# Substitutions in a nanobody against a bacterial oxalate-binding protein

The starting design is a nanobody (VHH) that sits across strands and loops of a bacterial oxalate-binding protein, using all three CDR loops and part of its framework. All structures and changes in binding described here are computed, not measured.

Target sequence: MKEGTGMVVRSSEITPERISNMRGGKGEVEMAHLLSKEAMHNKARLFARMKLPPGSSVGLHKHEGEFEIYYILLGEGVFHDNGKDVPIKAGDVCFTDSGESHSIENTGNTDLEFLAVIILL

Starting design: QVQLQESGGGLVQAGGSLRLSCAGSGRTDRVDDYAWFRQAPGKEREFVSSIELKKGVTVYRDSVKGRFTIARDNAANAVYLQMNSLKPEDTAVYYCAAIDDDSFKTYWGQGTQVTVSS

Modelled complex:
């Protein structure tokens, strides 16, 4: 099957994974890979939809040789940005450049959902 | 598929030092980071330190900066946590973790007890 040649990837073909304590964070999160690294020509290593139930998080981690973008689709939470906690809500964009550390936590009462993209430098 | 074995825990007086080690086996070729976490009774597990294997980039929890040092030994396929100037607040079970950055899966060791007496 050809990958990434201008076709539509149907939502029924996308299977979320459950990841416990992602990056050492709290609880169990869902990650649904939207395109493979190969389909993105190895220019990005992640394009995924994330779902964090209330109280869950992706733990603190650092990026080197890459940068990461979160685009917040639903819900609210806190984004930890190099030592600073910043409230975030639907519509917000979080950016972590190479050499920076971040984490994200769902501090609300509904699911926090966002797109995550990691671009390789 | 990654198996982790911690060692080096024990009882030490406040102000003392311990060196924890974490030996990885199995499919460690896919592991990009090693980390140490700790959990005191009745508390949530918390991040302590991590090391990214390719470039040696390290991260430390603020409360341990300057006292703890994470380092790797590629020859022994091991990661160490040198803990100096230990305080009673450092008493916890210390867990080694290995992280596969492609899958974001985290593999855990069984933990080693560190007890710091005053």
């Amino acid at each position: 099957m050809k990958e990434g040649t201008g076709m539509v990837v149907r939502s029924s073909e996308i299977t979320p994974e459950r990841i416990s304590n992602m990056r050492g964070g709290k609880g169990e999160v869902e990650m649904a890979h939207l395109l493979s690294k190969e389909a993105m020509h190895n220019k990005a290593r992640l394009f995924a939809r994330m779902k964090l139930p209330p109280g869950s998080s992706v733990g603190l981690h650092k990026h080197e040789g890459e940068f990461e973008i979160y685009y917040i689709l639903l819900g609210e939470g806190v984004f930890h940005d190099n030592g600073k906690d910043v409230p975030i809500k639907a519509g917000d964009v979080c950016f972590t450049d190479s050499g920076e550390s971040h984490s994200i936590e769902n501090t609300g009462n509904t699911d926090l959902e966002f797109l995550a993209v990691i671009i390789l430098l | 598929q990654v198996q982790l074995q911690e060692s080096g825990g024990g009882l030490v007086q406040a102000g003392g030092s311990l060196r924890l080690s974490c030996a990885g086996s199995g499919r460690t070729d896919r592991v990009d980071d090693y980390a140490w976490f700790r959990q005191a009774p009745g508390k949530e597990r918390e991040f302590v330190s991590s090391i990214e294997l390719k470039k040696g980039v390290t991260v430390y929890r603020d409360s341990v900066k300057g006292r703890f040092t994470i380092a790797r030994d590629n020859a022994a396929n091991a990661v160490y946590l040198q803990m100096n100037s230990l305080k009673p607040e450092d008493t916890a079970v210390y867990y080694c973790a290995a992280i596969d950055d492609d899958s974001f899966k985290t593999y855990w060791g069984q933990g080693t007890q560190v007890t710091v007496s005053s």

Numbering is sequential along each chain and follows no antibody scheme. In the binder's CDR3, Phe104 nestles among target Met22, Arg23, Met31 and Leu46, while Asp101 forms a salt bridge with target Arg23 and a backbone hydrogen bond to target Arg45. CDR1 Asp33 also pairs with target Arg23. In CDR2, Val57 rests against target Lys62 and Glu64, and Val59 against the same lysine. Framework Phe37 and Trp108 meet target Gly24 and Asn21 respectively, and framework Glu44 forms a salt bridge with target Lys26.

Trial 1. S103N moves predicted binding downward from the starting design. Binder Ser103, in CDR3, only grazes target Glu17 and Ile19, and the variant with the larger asparagine cannot be placed reliably on the target. Such light contacts do not explain the loss.

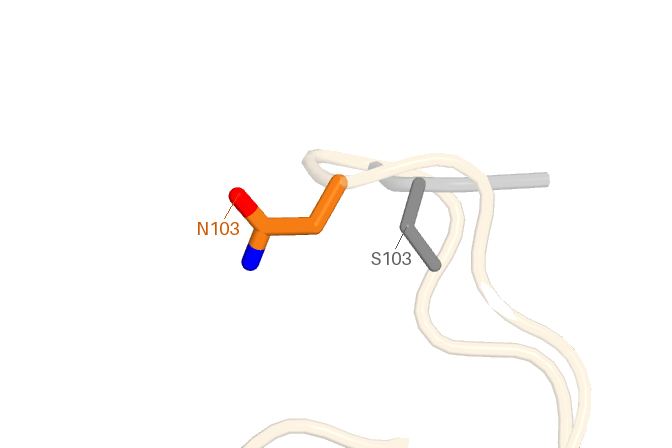
S103N, with the old side chain in gray and the new in orange; target residues, blue in other close-ups, are too distant to be drawn. Throughout, dashed lines are the polar contacts of just the one model drawn; the text goes by what most predictions agree on, which may be fewer bonds.

Trial 2. Judged against the best design so far, the V31I+D33E+F104Y variant's predicted hold on the target is looser. Binder Val31, in CDR1, has no stable contact, but the other substitutions lengthen the acid paired with target Arg23 and add a hydroxyl to a ring in largely nonpolar surroundings. Either could disturb the fit, though the new pose is uncertain and the effects cannot be separated.

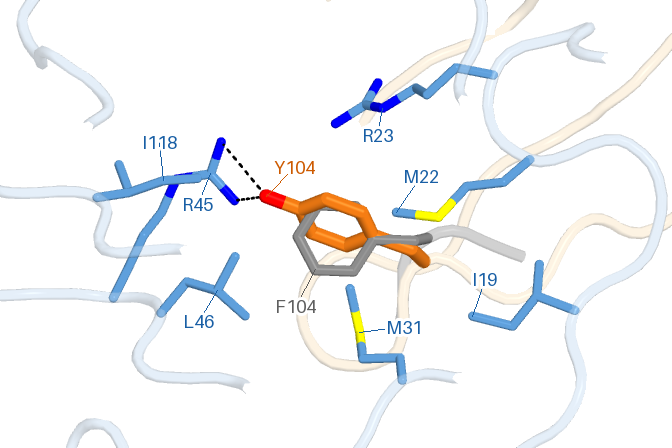
F104Y among target residues including Met22, Arg23, Met31 and Leu46.

Trial 3. For V59I+D101S+S103I, the computed binding verdict is unfavorable. The binder gains bulk beside target Lys62, loses an acid that pairs with target Arg23, and puts a branched hydrocarbon near target Glu17 and Ile19. No dependable pose emerges to show which change matters.

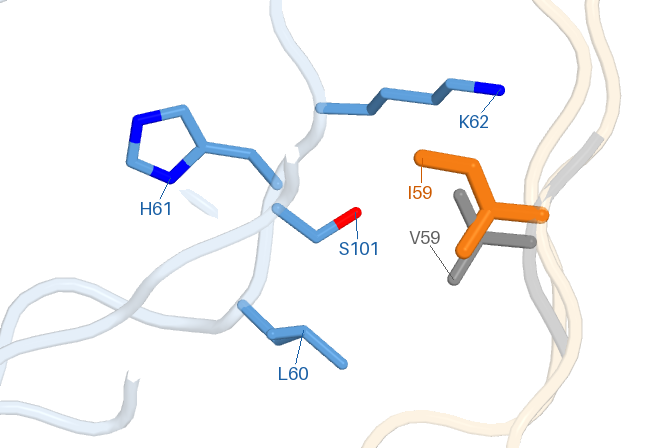
V59I with target Leu60, His61, Lys62 and Ser101.

Trial 4. If V57H+D101W+F104Y is applied to the binder, binding is expected to go down. All three positions touch the target in the starting design, and each receives a larger side chain, with tryptophan also removing a charge partner of target Arg23. Crowding is plausible, but the variant's placement is too uncertain to confirm it.

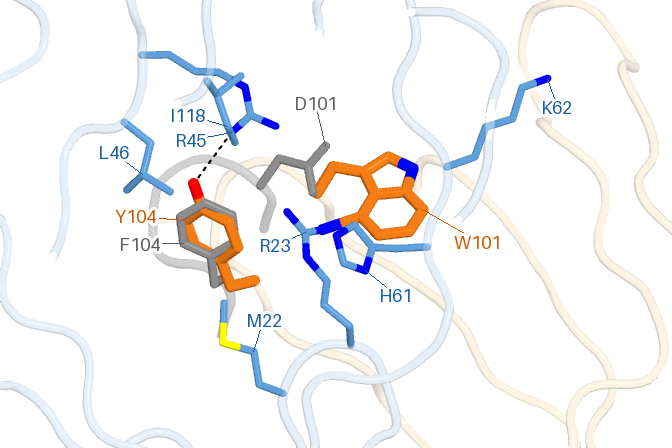
F104Y and D101W with target residues including Met22, Arg23, Arg45 and Leu46.

Trial 5. Following F104V, the target is predicted to be bound less well than by the best design so far. This change isolates the CDR3 ring, and without it the binder finds no convincing pose. Valine is hydrophobic too, but probably too short to span target Met22, Arg23, Met31 and Leu46.

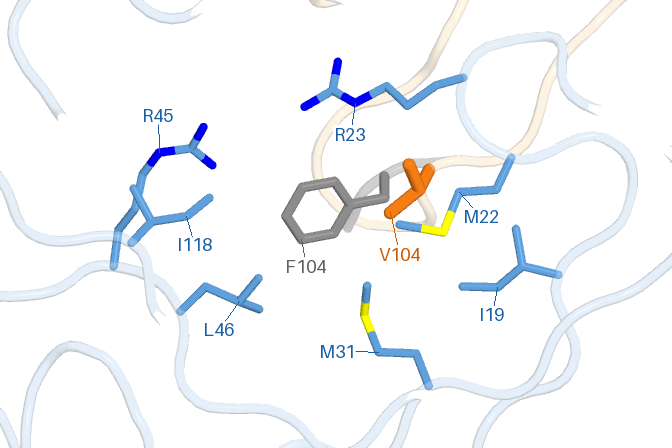
F104V facing target residues including Met22, Arg23, Met31 and Leu46.

Trial 6. What V57K does to modelled binding is reduce it. Binder Val57 lies against both Lys62 and Glu64 of the target. A lysine could in principle pair with the glutamate, but no reliable pose supports that. A long, positive side chain may be poorly tolerated so near the target's own lysine.

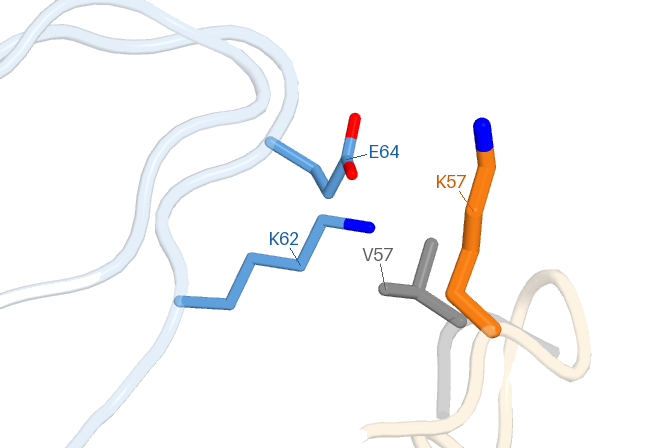
V57K beside target Lys62 and Glu64.

Trial 7. With F104M, the predicted direction of binding is downward. Methionine offers more reach than valine, yet this variant also lacks a well-defined pose. The patch around target Met22, Met31 and Leu46 seems to prefer a flat, rigid ring to a flexible nonpolar chain. The starting design remains the best so far.

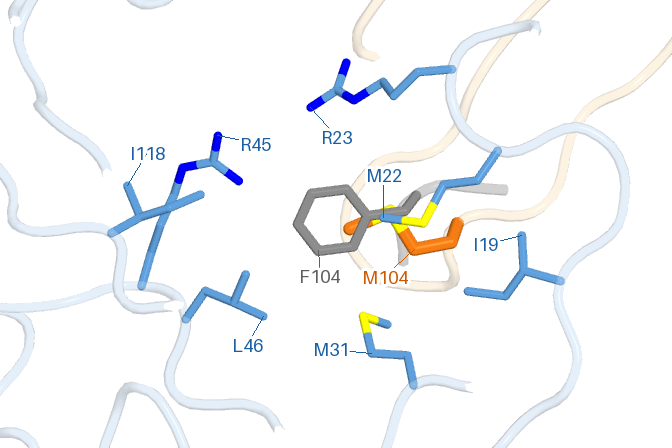
F104M with target residues including Met22, Met31, Leu46 and Ile118.

Trial 8. Against the best design so far, the E52I variant's predicted hold is far firmer. Binder Glu52, in CDR2, has no lasting contact, whereas isoleucine brushes target Lys62. Binder Lys55 now rests on target Glu64, and binder Phe104 adds contact with target Arg45 and a backbone-to-backbone hydrogen bond with target Arg23, although binder Asp101 loses its salt bridge. Replacing an unpaired charge at the edge of the interface may let the whole binder settle better. E52I is carried forward.

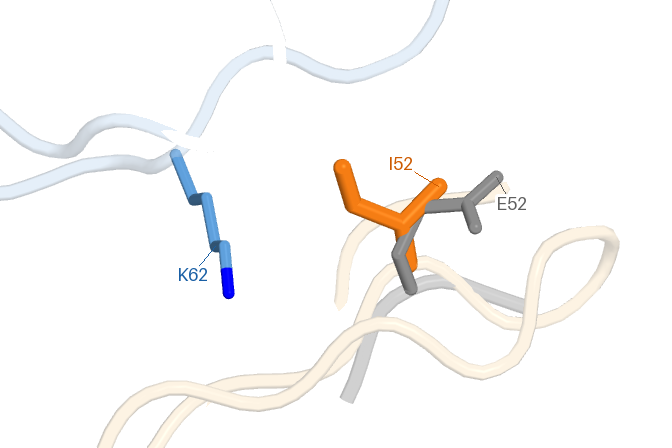
E52I beside target Lys62.

Trial 9. For I52N+K55N+T106V, the computed verdict is strongly unfavorable. In the best design so far, binder Lys55 hydrogen-bonds to the backbone of target Glu64, and CDR3 Thr106 to the backbone of target Asn21 and Gly24. Valine has threonine's shape without its hydroxyl, while the asparagines shorten position 55 and make position 52 polar again. Any of these could contribute, and the new contacts cannot be assigned with confidence.

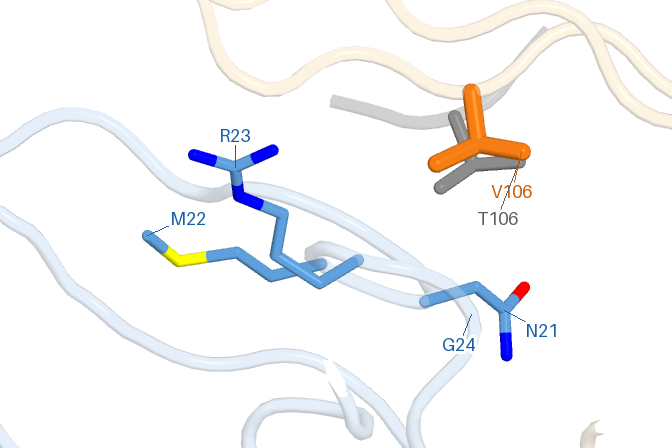
T106V with target Asn21, Met22, Arg23 and Gly24.

Trial 10. If D101N is applied, binding is expected to fall sharply. The neutral amide keeps this position's backbone hydrogen bond to target Arg45. However, binder Phe104 loses its backbone bond with target Arg23 while gaining contact with target Ile118, and binder Thr106 lets go of target Asn21. The cost in this setting may come from a shift in the rest of CDR3.

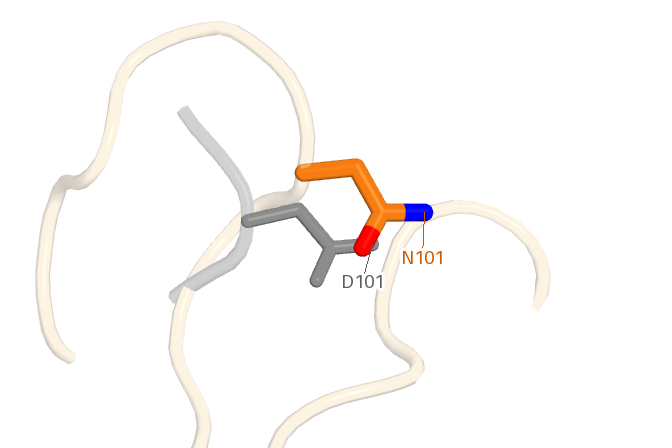
D101N, with no target residue near enough to be drawn.

Trial 11. Following I99T, the target is predicted to be bound about as well as by the best design so far. Either CDR3 side chain lies against target Arg23. Binder Thr106 gains a hydrogen bond to that arginine's backbone and binder Phe104 reaches target Ile118, while binder Glu44, Lys55 and Phe104 lose polar contacts. These changes may roughly cancel, and Ile99 stays.

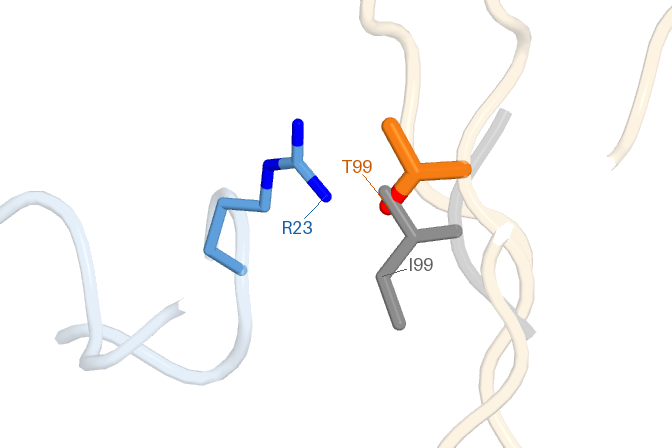
I99T beside target Arg23.

Trial 12. The effect of K55Y+D101N+D102E on modelled binding is to improve it. Binder Tyr55 lies against target Glu64 without the lysine's hydrogen bond, and binder Ile52 now sits more fully on target Lys62. In CDR3, Asn101 keeps the backbone bond to target Arg45, and Glu102, like the aspartate before it, only skims target Met31 and His33. Since D101N alone is strongly unfavorable, its companions apparently compensate, perhaps through better CDR2 packing. All three are carried forward.

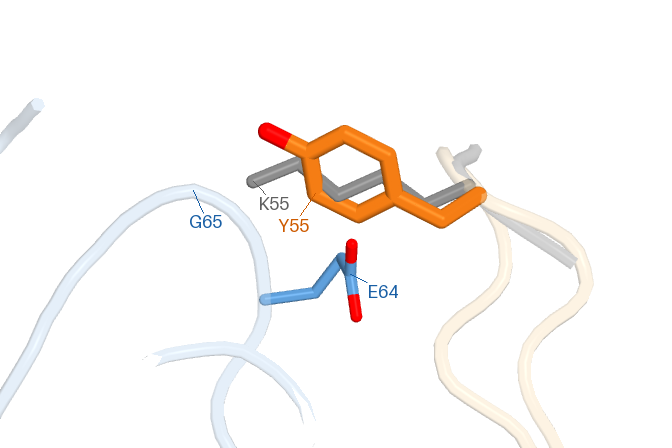
K55Y with target Glu64 and Gly65.

Trial 13. V57S moves predicted binding upward. Binder Ser57 preserves the contact with target Lys62 and replaces valine's packing against target Glu64 with a hydrogen bond. A small hydroxyl probably suits this charged pair better than either a hydrocarbon or the long lysine tried earlier. V57S is carried forward.

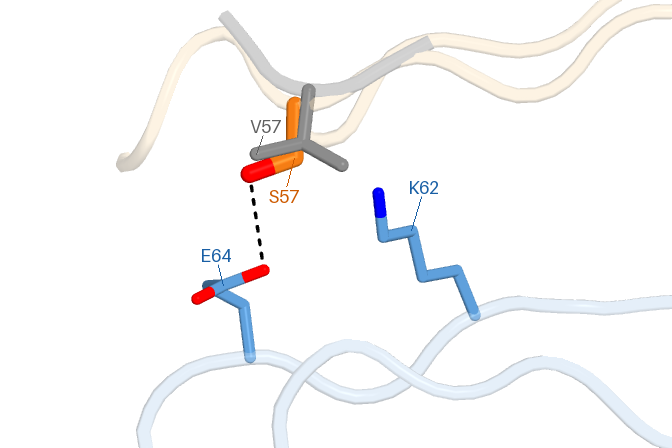
V57S with target Lys62 and Glu64.

Trial 14. Judged against the best design so far, the V59P variant's predicted hold is far looser. Proline still touches target Lys62, binder Ser57 gains a hydrogen bond to that lysine, and binder Glu44 gains a salt bridge with target Lys26. The contacts therefore do not explain the loss. Proline restricts the backbone and lacks an amide hydrogen, so it may strain this end of CDR2.

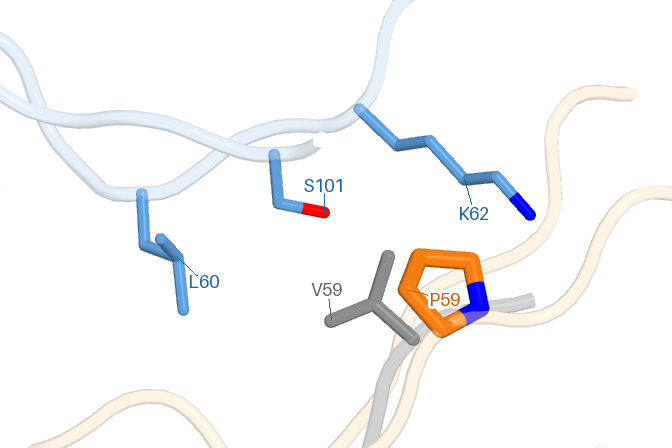
V59P with target Leu60, Lys62 and Ser101.

Trial 15. For D100S, the computed verdict is strongly unfavorable. Neither residue at this CDR3 position makes a persistent target contact. Yet binder Phe104 loses its hold on target Arg23 and Arg45, which binder Asn101 now engages, and binder Val59 picks up target Leu60. Asp100 may help shape the loop so that the ring sits well.

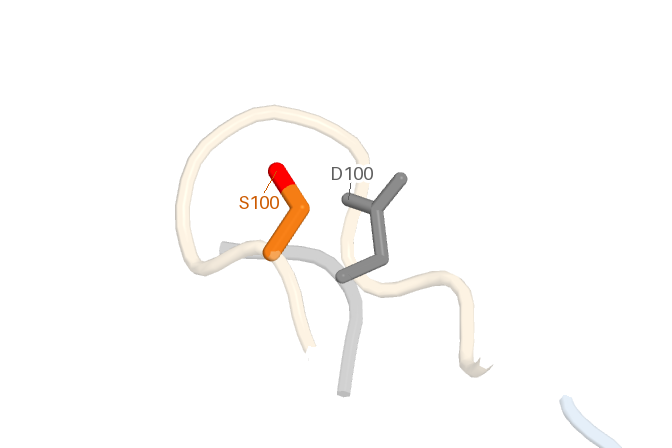
D100S, with no target residue within drawing distance.

Trial 16. If D32N+I99F+F104Y is applied, binding is expected to go down. CDR1 position 32 loses its salt bridge with target Arg45, while binder Phe99 maintains contact with target Arg23. Binder Tyr104 leaves target Met22 and Arg23, touches His33 and hydrogen-bonds to Arg45. Binder Asn101 and Thr106 lose their bonds to target Arg45 and Asn21 respectively. The hydroxyl may draw the ring out of place, but its effect is not isolated.

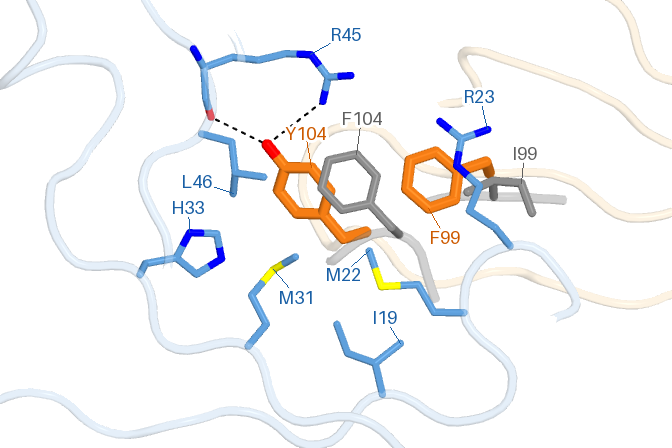
F104Y and I99F with target residues including Arg23, Met31, His33 and Arg45.

Trial 17. Following D29S, predicted binding is about level with the best design so far. Neither aspartate nor serine at this CDR1 position keeps in contact with the target, so the charge appears to matter little. Asp29 is retained.

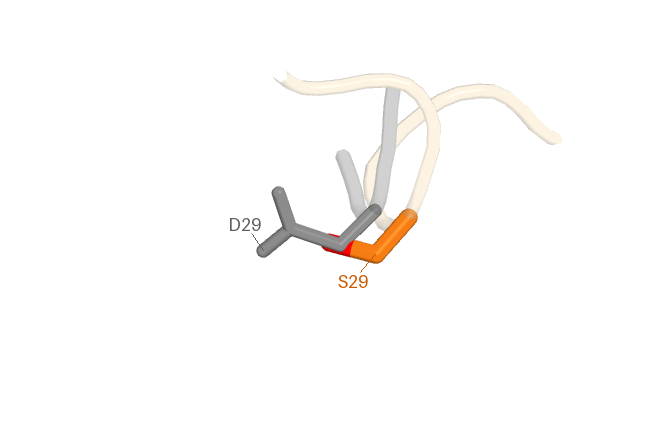
D29S, with no target residue close enough to appear.

Trial 18. What S57R+E102D+F104S does to modelled binding is reduce it greatly. A long cation replaces the binder's serine beside target Lys62 and Glu64, the lightly engaged acid at binder position 102 shortens, and the ring at 104 disappears. No trustworthy pose results. Earlier trials cast suspicion on positions 57 and 104, but this one cannot divide the loss between the substitutions.

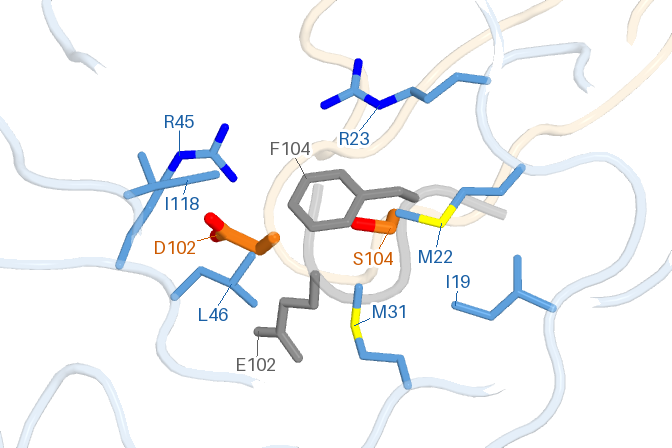
F104S and E102D with target residues including Met22, Arg23, Met31 and Arg45.

Trial 19. With F104S alone, the predicted direction of binding is steeply downward. Phenylalanine touches target Met22, Arg23, Met31, Arg45 and Leu46, whereas serine reaches only Met31 and loses the backbone bond with Arg23. Binder Thr106 also loses its hydrogen bonds to target Asn21 and Gly24, and new contacts from binder Glu44 and Asn101 do not compensate. The ring likely both fills the patch and steadies the neighboring loop.

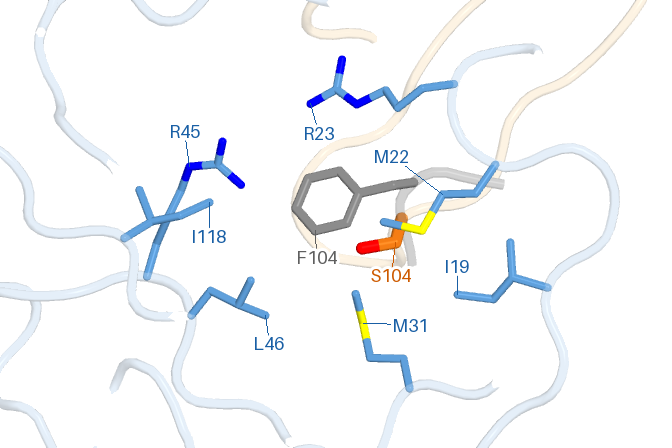
F104S among target residues including Met22, Arg23, Met31, Arg45 and Leu46.

The best design overall comes from trial 13 and carries E52I+K55Y+V57S+D101N+D102E. It is predicted to bind far better than the starting design, and its interface is modelled with confidence.

Final design: QVQLQESGGGLVQAGGSLRLSCAGSGRTDRVDDYAWFRQAPGKEREFVSSIILKYGSTVYRDSVKGRFTIARDNAANAVYLQMNSLKPEDTAVYYCAAIDNESFKTYWGQGTQVTVSS

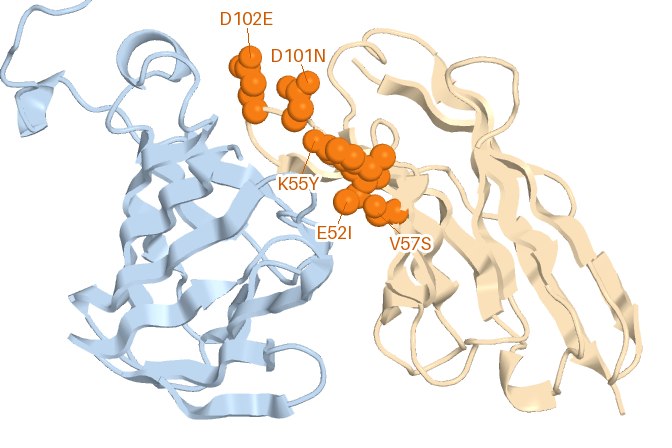
The final complex, with the target in pale blue, the binder in pale orange and side chains that differ from the start as orange spheres.

Against this target, the predictions favor a phenylalanine at binder position 104, set among target Met22, Met31, Leu46, Arg23 and Arg45. Around it, binder Asp32 and Asp33 pair with target Arg45 and Arg23 respectively, binder Ile99 leans on Arg23, and the backbone of binder position 101 bonds to Arg45. The target loop from Asn21 to Gly24 is held by the small, polar Thr106 and the aromatic Phe37 and Trp108 of the binder. Several of these supporting roles rest on the modelled structure, without a single substitution to test them.

At the patch formed by target Leu60, Lys62 and Glu64, the predictions favor uncharged binder side chains: nonpolar Ile52 and Val59 against the lysine, a small hydrogen-bonding Ser57 beside the glutamate, and framework Phe47 on the leucine. Binder Tyr55, Asn101 and Glu102 are supported only as a set.

In the binder, the predictions argue against smaller or flexible residues at 104, lysine at 57, proline at 59 and D101N on its own. Tyrosine at 104 appears only in combinations that fare worse. They also favor keeping Asp100, which seems to support the interface without steadily touching the target.